The target is a Flavobacteriaceae protein annotated as containing a lysozyme inhibitor LprI-like N-terminal domain, and the sequence shown may be only part of it. Its binding site is a helical face where small and nonpolar side chains lie among charged ones. The binder is a helical miniprotein of 68 residues. All structures and outcomes here are computed, not measured.

Target sequence: MFKYSNLILLIPMLLIFNHCKAQSDTIDNQSKSTIEVRADIAKKLTESKSELEKIYKEAVEFLDSIETSDTQNYKTYLIQSQNGWKNYCEGKCKIAEYESRDAAQGGFAFYNLCMTELNEKRTTELKNLLMEWKSEFDN

Starting binder: DPQFKREADEFIETLRRAMSDMTYKEAITFLNNMGIDIKEHLAGRPQEEVNEFLRRVREILQEVKERE

Predicted structure:
């Protein structure tokens, strides 16, 4: 079940911020409340994380399905790259959050937008990598 | 507090709409991503109001779980 205390440990800043880079989600949706905007941002982050986890799992499963001496090296390096990528994202998006800390709405919306962008870019990278592996190792 | 109740009803409806097409795992992730917004909404409120809000969130989560 959901516990209030776990939410406190995840994010240290408590402000709401509207993104100034205008897109249809924030400016062209003039009737949306602040909480609806924040929920849309959180939902897009959730979706981007879900898609990334899906493609990462597919890549691991593909490597597990081929029986060559090379697949253990590729799997080891994929896992290593994903762990390093997660650490990179945390630092990069904490910078975005910190840069926005003085805004009345706070920086955590910028953290979530940063993470969404990185998740989407990584998903594309992994999709391309998996396509190349399938072309090379399709057995 | 009638103002808080109206704001809570709006917040809960926003969560319900956002979670309406999610899996249970996605709903948990989404609520963690809403953590600061939830904390801010509940800040300084009597424990009874906090408990009722969280009960309503748990009800949405249970509905998501039951769909699976």

The site runs mainly from target Ile35 to Glu53, with Phe108 and Asn112 alongside. Each trial mutates the baseline, the best binder so far. Mutated positions always belong to the binder, whose first helix, connecting loop and second helix face the site.

## Trial 1

The mutations are glutamate 26 to arginine, leucine 31 to valine and asparagine 32 to glutamate in the second helix, and leucine 54 to methionine in the third. Only Glu26 has steady contacts, resting against target Thr46 and hydrogen bonding to Ser50.

Predicted affinity falls. Arg26 keeps the hydrogen bond and forms a salt bridge with target Glu51, but it leaves Thr46 and the binder shifts. The new charge pair may not repay the lost packing.

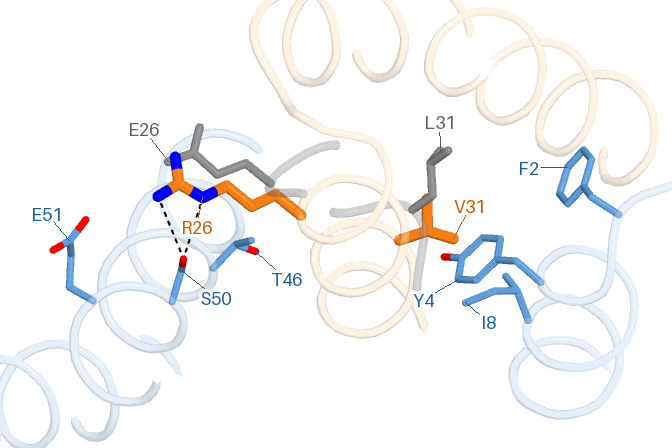
Arg26 and Val31 near target Thr46, Ser50 and Glu51, with old side chains gray, new ones orange and target residues blue. Throughout, dashed lines are the polar contacts of just the one model drawn; the description keeps to bonds found in a majority of the models.

## Trial 2

Alanine 18 goes to valine, leucine 42 to valine, valine 57 to phenylalanine and arginine 58 to lysine. Ala18, in the first helix, makes a backbone hydrogen bond to target Lys43; the others have no lasting contact.

The modelled interface deteriorates sharply. The binder shifts, Val18 touches target Lys43 without the hydrogen bond, and Lys58 grazes target Phe2 and Lys3. Valine, branched close to the backbone, may fit this helix poorly, though the other mutations could contribute.

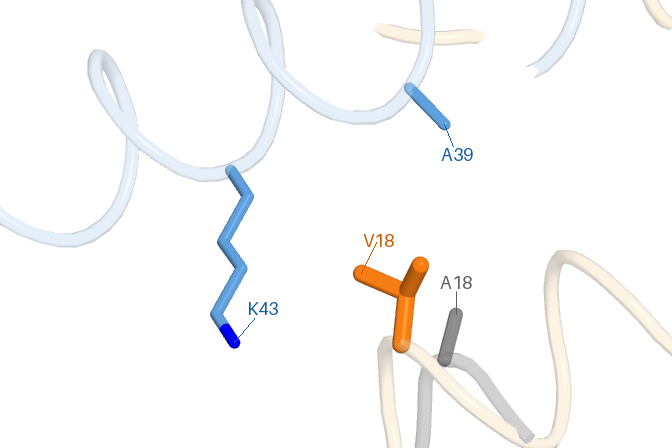
Alanine 18 to valine beside target Ala39 and Lys43.

## Trial 3

This trial changes lysine 25 to arginine, phenylalanine 30 to leucine, aspartate 37 to tyrosine and arginine 58 to isoleucine. Lys25 and Asp37 form salt bridges with target Glu53 and Arg38, respectively. Phe30, central in the second helix, covers target Ala39, Ala42, Lys43 and Thr46, while Arg58 has no steady partner.

Predicted affinity is far lower, and the binder cannot be placed reliably. Small alanines leave room for a broad ring, which leucine may fill poorly.

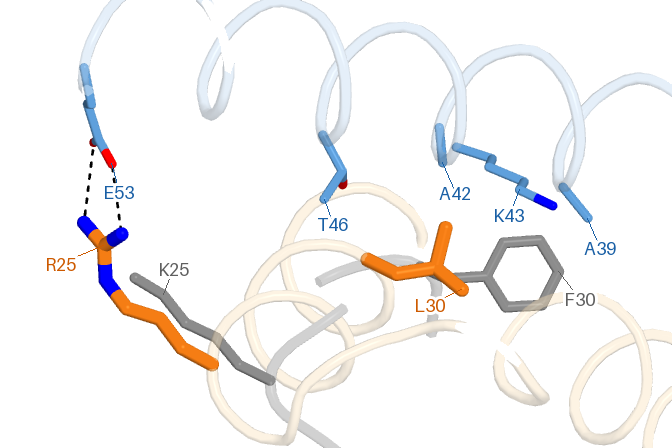
Leu30 and Arg25 with target Ala39, Ala42, Lys43, Thr46 and Glu53.

## Trial 4

Here glutamate 10 goes to lysine, isoleucine 38 to phenylalanine, glutamate 40 to leucine and leucine 42 to valine. Only Glu40, in the second helix, holds a contact, against target Leu14.

Predicted affinity falls steeply. Leu40 lies against target Phe108, and Lys10 brushes target Ser33. These modest contact changes do not explain the loss.

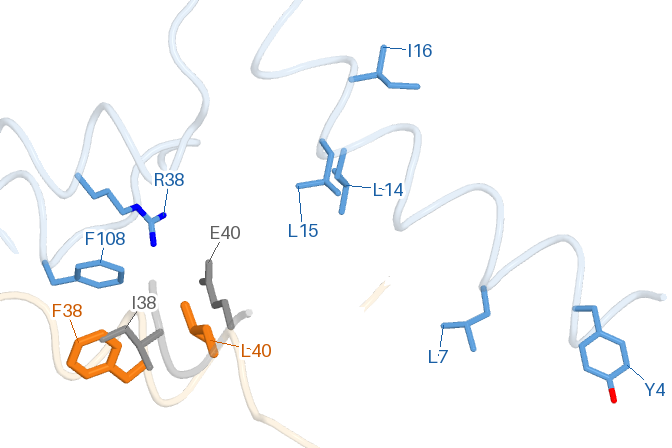
Leu40 and Phe38 with target residues including Leu14, Arg38 and Phe108.

## Trial 5

The mutations are alanine 18 to valine, glutamate 26 to threonine, asparagine 33 to phenylalanine and lysine 39 to glycine. Ala18, Glu26 and Asn33 hydrogen bond to target Lys43, Ser50 and Thr46, respectively. Asn33, in the second helix, also touches target Ala42 and Leu45; Lys39 has no steady contact.

The modelled interface deteriorates greatly, and the binder docks differently. Val18 moves to target Ile35 and Ala39, Thr26 to Ala42 and Lys43, and Phe33 to a patch including Arg38, Ile41 and Phe108. With everything displaced, the trial says little about any one side chain in the original pose.

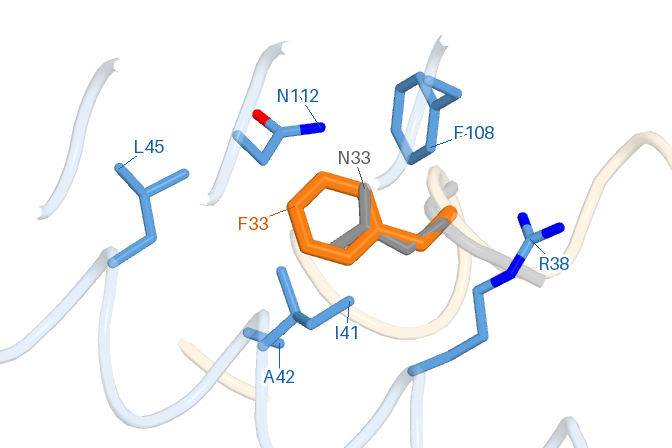
Asparagine 33 to phenylalanine near target Arg38, Ile41, Ala42 and Phe108, with the old binder overlaid on the new pose.

## Trial 6

Glutamate 10 goes to aspartate, phenylalanine 30 to histidine, isoleucine 36 to aspartate and lysine 39 to histidine. Phe30 covers the target's alanine patch, and Ile36, in the second helix, touches target Met13 and Phe108. The other two make no steady contact.

Predicted affinity is much lower, with no dependable pose. Two nonpolar contacts receive polar side chains, which are probably costly to withdraw from water.

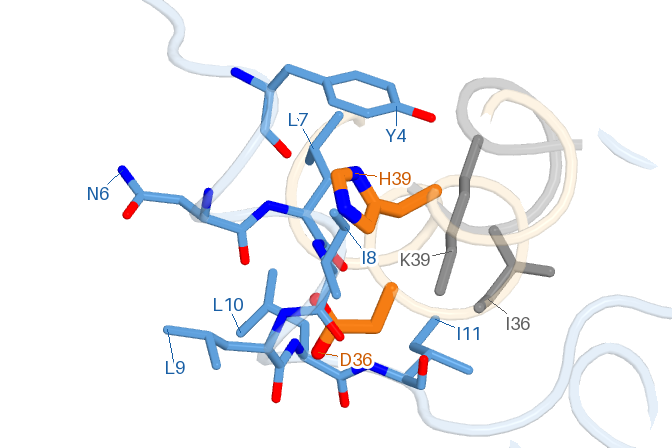
Asp36 and His39 near target Tyr4 and Asn6 through Ile11, overlaid on the baseline pose.

## Trial 7

This trial changes alanine 18 to aspartate, methionine 22 to tryptophan, leucine 42 to asparagine and leucine 61 to methionine. Ala18 and the loop residue Met22 both meet target Lys43, while neither leucine engages the target.

Predicted affinity falls heavily, and placement becomes uncertain. Asp18 would bring negative charge near target Asp40, and tryptophan might crowd the loop.

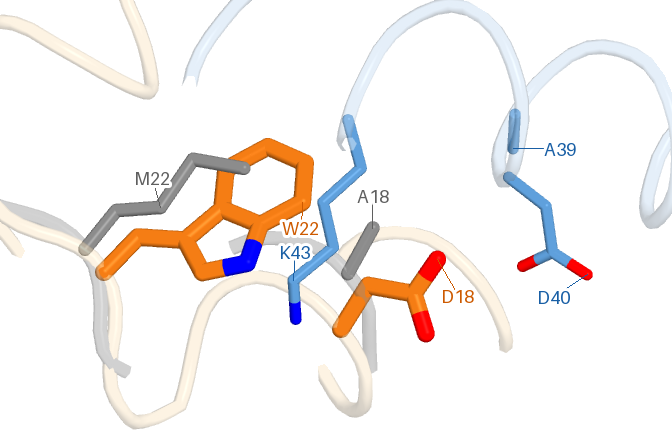
Asp18 and Trp22 near target Ala39, Asp40 and Lys43, overlaid on the baseline pose.

## Trial 8

Along the second helix, lysine 25 goes to glutamate, glutamate 26 to glutamine, aspartate 37 to serine and histidine 41 to phenylalanine. Lys25 pairs with target Glu53, and Glu26 meets Thr46 and Ser50. Asp37 pairs with target Arg38 and touches Ile35 and Phe108. His41 has no stable partner.

The modelled interface improves, and all four mutations enter the baseline. Gln26 preserves its predecessor's contacts, Glu25 has none that persist, and Ser37 only skims target Arg38 and Phe108. Phe41 stays off the interface. The binder shifts, with its Met34 now against target Arg38 and its Glu40 forming a salt bridge there. A smaller residue 37 may permit better seating, although no mutation is tested alone.

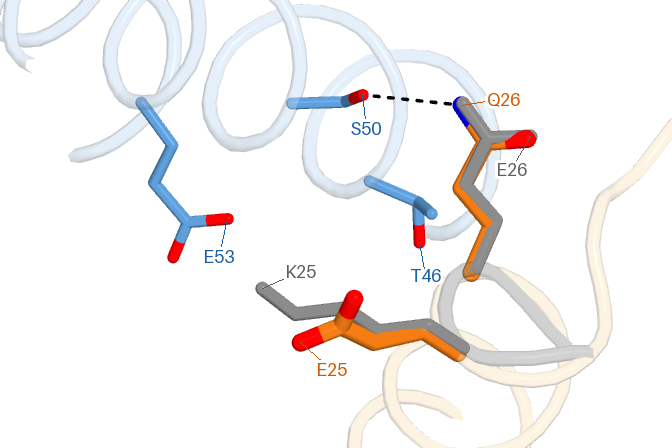
Gln26 and Glu25 with target Thr46, Ser50 and Glu53.

## Trial 9

The mutations are aspartate 21 to asparagine, phenylalanine 30 to leucine, asparagine 33 to histidine and isoleucine 36 to phenylalanine. Asp21, in the loop, pairs with target Lys43 but lies near Glu47. Phe30 covers the alanine patch, Asn33 bonds to target Thr46, and Ile36 touches Phe108.

Predicted affinity is far lower. In a shifted pose, Asn21 and Phe36 lose contact, Leu30 reaches only target Ala42 and Lys43, and His33 lacks the hydrogen bond. Binder Ala18 also loses its backbone bond. Met22 gains target Thr46, apparently too little to compensate.

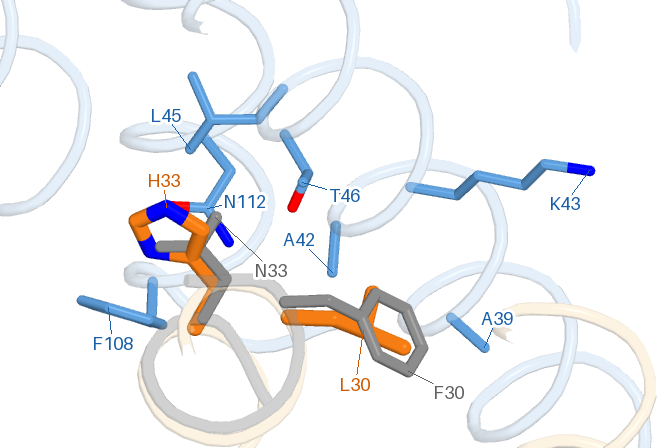
Leu30 and His33 with target Ala39, Ala42, Lys43, Leu45 and Thr46.

## Trial 10

Arginine 17 goes to lysine, phenylalanine 30 to proline, methionine 34 to leucine and serine 37 to methionine. Arg17, in the first helix, forms a salt bridge with target Glu36. Phe30 and Met34 share target Ala39 and Ala42, and Ser37 skims Arg38.

The modelled interface deteriorates severely, leaving no reliable pose. Proline removes the central ring and cannot donate a helical backbone hydrogen bond, making it a likely contributor.

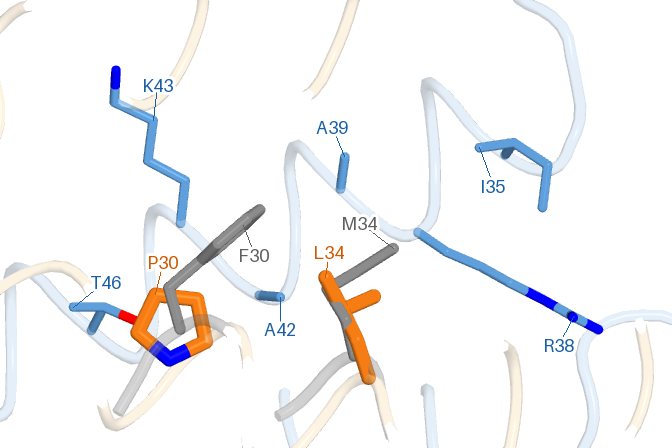
Pro30 and Leu34 near target Arg38, Ala39, Ala42 and Thr46, overlaid on the baseline pose.

## Trial 11

This trial changes methionine 22 to arginine, isoleucine 36 to threonine, serine 37 to threonine and glutamate 40 to histidine. Met22 touches target Lys43, Ile36 touches Phe108, Ser37 grazes Arg38 and Phe108, and Glu40 pairs with Arg38.

Predicted affinity falls a long way, and docking is unresolved. Arg22 would set positive charge beside target Lys43, while His40 removes the negative partner of target Arg38.

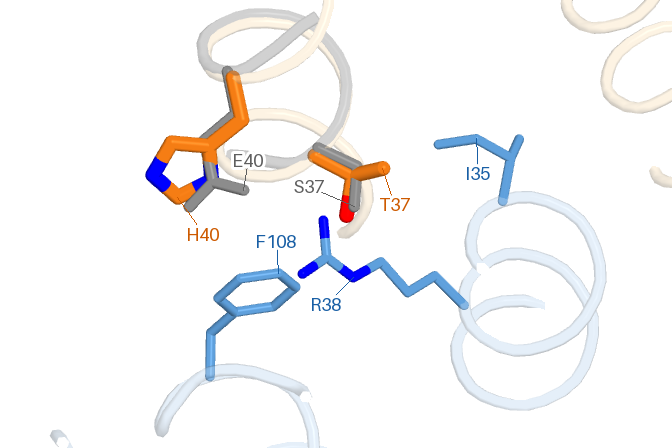
Thr37 and His40 near target Ile35, Arg38 and Phe108, overlaid on the baseline pose.

## Trial 12

Here arginine 17 goes to methionine, aspartate 21 to proline, phenylalanine 30 to glutamate and isoleucine 36 to valine. Arg17 and Asp21 pair with target Glu36 and Lys43, while Phe30 and Ile36 supply nonpolar packing.

Predicted affinity is much lower, and no pose can be trusted. Removing those charge pairs while placing a carboxylate over the target's alanines probably compounds the cost.

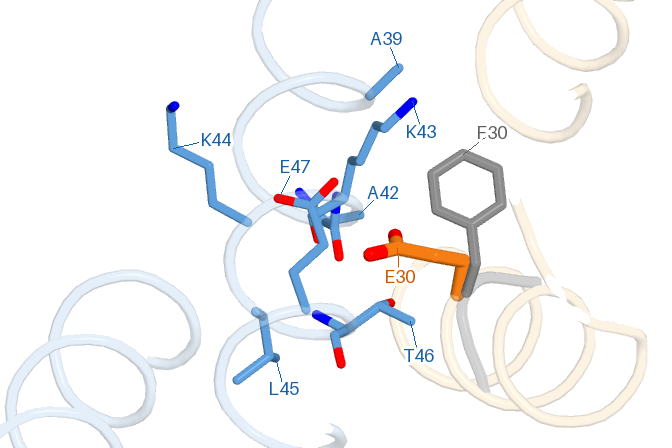
Glu30 near target Ala39, Ala42, Lys43 and Thr46, overlaid on the baseline pose.

## Trial 13

The mutations are arginine 17 to leucine, alanine 18 to aspartate, threonine 29 to lysine and isoleucine 36 to glutamate. The original residues meet target Glu36, Lys43, Thr46 and Phe108, respectively.

The modelled interface deteriorates drastically, without a clear placement. Leucine cannot keep the salt bridge, and glutamate is probably a poor partner for the face of target Phe108.

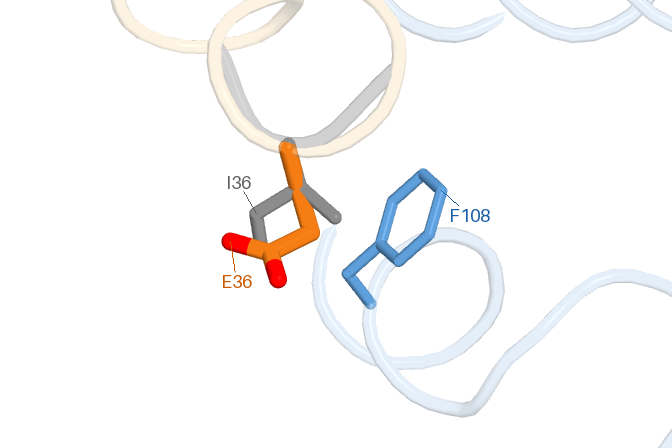
Glu36 of the binder beside target Phe108, overlaid on the baseline pose.

## Trial 14

Alanine 18 goes to glycine, aspartate 21 to asparagine, phenylalanine 30 to tyrosine and asparagine 33 to arginine. Ala18 and Asp21 engage target Lys43, while Phe30 and Asn33 flank Ala42 and Thr46.

Predicted affinity falls sharply, and the binder's position is uncertain. Glycine may loosen the first helix, tyrosine may bury an unpaired hydroxyl, and arginine would approach the like charge of target Lys49.

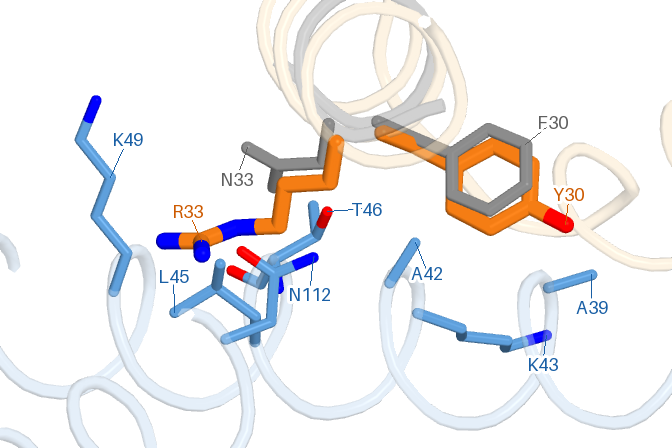
Arg33 and Tyr30 near target Ala42, Leu45, Thr46 and Lys49, overlaid on the baseline pose.

## Trial 15

This trial changes glutamate 10 to aspartate, alanine 18 to leucine, asparagine 33 to phenylalanine and isoleucine 36 to proline. Glu10 has no steady contact, and Ala18 bonds to target Lys43. Asn33 meets target Ala42, Leu45 and Thr46, and Ile36 touches Phe108.

Predicted affinity rises, and these mutations join the baseline. Leu18 retains the backbone bond and adds packing against target Ala39 and Lys43. Phe33 spreads across target Ala42, Leu45, Thr46 and Lys49. Pro36 still touches target Phe108, and Asp10 remains free.

Added nonpolar coverage plausibly outweighs the lost Asn33 hydrogen bond and the packing that Gln26 and Met34 give up. Phe33 also appears in trial 5, so any benefit seems to depend on the accompanying residues and pose.

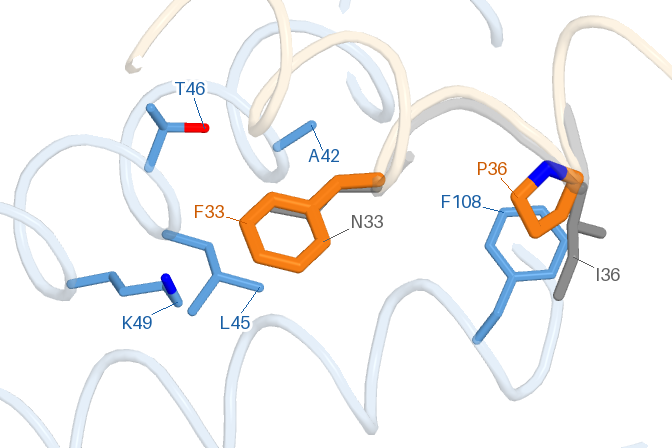
Phe33 and Pro36 with target Ala42, Leu45, Thr46, Lys49 and Phe108.

## Trial 16

Threonine 14 goes to asparagine, leucine 18 to lysine, threonine 29 to tyrosine and phenylalanine 33 to histidine. The threonines touch target Glu36 and Thr46, respectively, while Leu18 and Phe33 provide nonpolar cover.

Predicted affinity is far lower, with no convincing pose. Lys18 may repel target Lys43, and histidine offers a smaller, more polar ring to target Leu45.

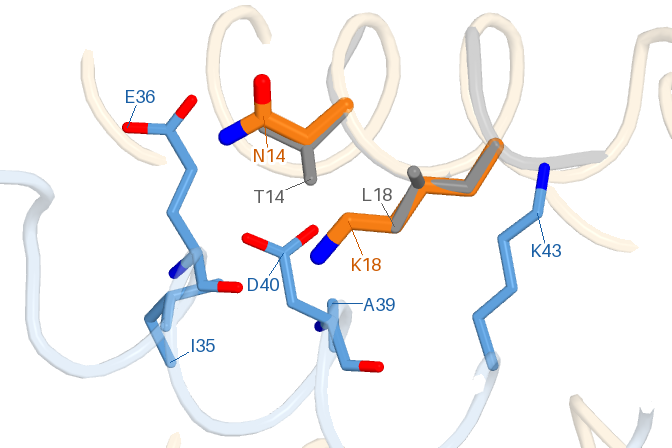
Lys18 and Asn14 near target Glu36, Ala39, Asp40 and Lys43, overlaid on the baseline pose.

## Trial 17

The mutations are phenylalanine 11 to tyrosine, glutamate 25 to glutamine, phenylalanine 33 to aspartate and glutamate 40 to histidine. Phe11, in the first helix, touches target Ile35, and Glu25 lies near the like charge of Glu53. Phe33 spans target Ala42 to Lys49, and Glu40 pairs with Arg38.

The modelled interface deteriorates greatly. Tyr11 keeps its contact and Gln25 removes the charge clash. Asp33 gains a hydrogen bond to target Thr46 and a salt bridge with Lys49, but leaves Ala42. His40 only grazes target Arg38, and Gln26 loses its contacts. The new polar bonds apparently cannot offset these losses.

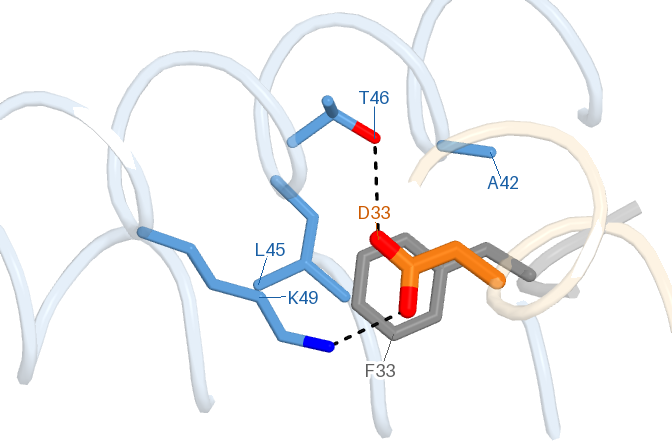
Phenylalanine 33 to aspartate with target Ala42, Leu45, Thr46 and Lys49.

## Trial 18

Here phenylalanine 11 goes to tyrosine, threonine 14 to glutamate, leucine 18 to phenylalanine and methionine 34 to leucine. Phe11 and Thr14 touch target Ile35 and Glu36. Leu18 covers target Ala39 and Lys43, and Met34 covers Ala39 and Ala42.

Predicted affinity falls steeply. Phe18 and Leu34 extend their packing to target Asp40 and Arg38, but the binder shifts and the hydrogen bonds from positions 18 and 26 disappear. Glu14 also sits near target Glu36, where repulsion probably adds to the loss.

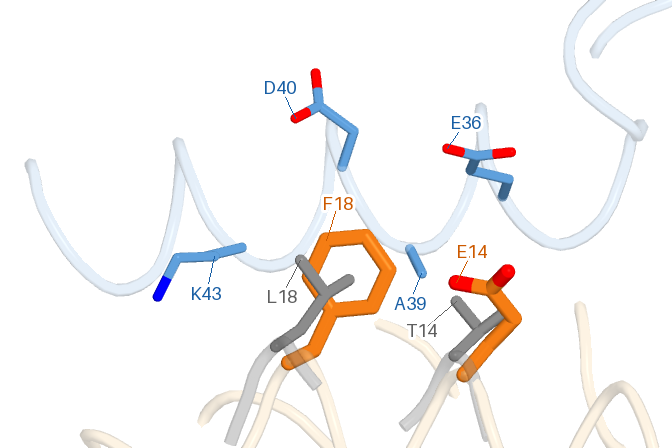
Phe18 and Glu14 with target Glu36, Ala39, Asp40 and Lys43.

## Trial 19

Phenylalanine 11 goes to asparagine, leucine 18 to valine, phenylalanine 33 to tyrosine and serine 37 to glycine. Phe11, Leu18 and Phe33 cover nonpolar surface from target Ile35 to Lys49, and Ser37 skims Arg38 and Phe108.

Predicted affinity is much lower, and the binder adopts another pose. Asn11 loses contact, Val18 moves to target Ile35, and Tyr33 to Arg38, Ile41, Phe108 and Ala109. Gly37 brushes target Pro12, Leu14 and Leu15. Reduced packing from the first helix may release the original arrangement.

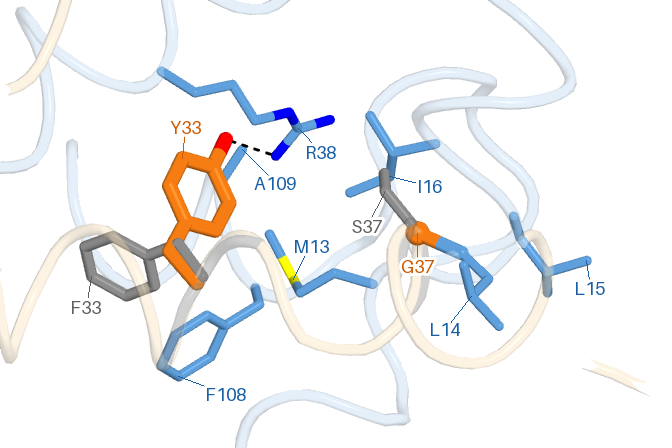
Tyr33 and Gly37 near target Leu14, Leu15, Arg38 and Phe108, with the old binder overlaid on the new pose.

## The design and its target

The best design comes from trial 15 and includes the mutations of trial 8. Its predicted affinity is far higher than that of the starting binder, and its interface is modelled with confidence.

Final binder: DPQFKREADDFIETLRRLMSDMTYEQAITFLNFMGPSIKEFLAGRPQEEVNEFLRRVREILQEVKERE

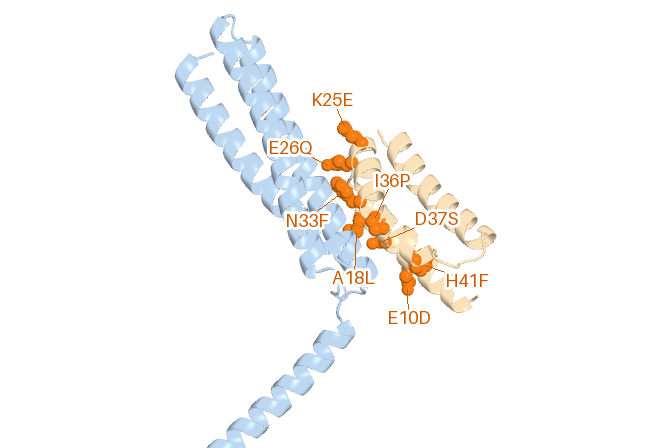
The final complex, with the target pale blue, the binder pale orange and side chains that differ from the start as orange spheres.

The predictions favor a nonpolar center over target Ala39, Ala42, Leu45 and Thr46, built from binder Leu18, Phe30, Phe33 and Met34. Every variant replacing Phe30 fares far worse, although none changes it alone. Binder Phe11 and Pro36 extend the cover to target Ile35 and Phe108, with Thr14, Met22 and Thr29 packing alongside.

Around this center, the favored binder pairs Arg17 with target Glu36, Asp21 with target Lys43 and Glu40 with target Arg38. It keeps a hydrogen bond from Gln26 to target Ser50, another from the backbone at 18 to target Lys43, and a small serine at 37. A salt bridge to target Glu53 appears dispensable.

The predictions disfavor charged or polar replacements in the center, valine at 18, and like charges beside target Glu36 or Lys43. They also discourage gaining a salt bridge at the expense of packing. Because the mutations come in groups, these preferences are inferences about combinations.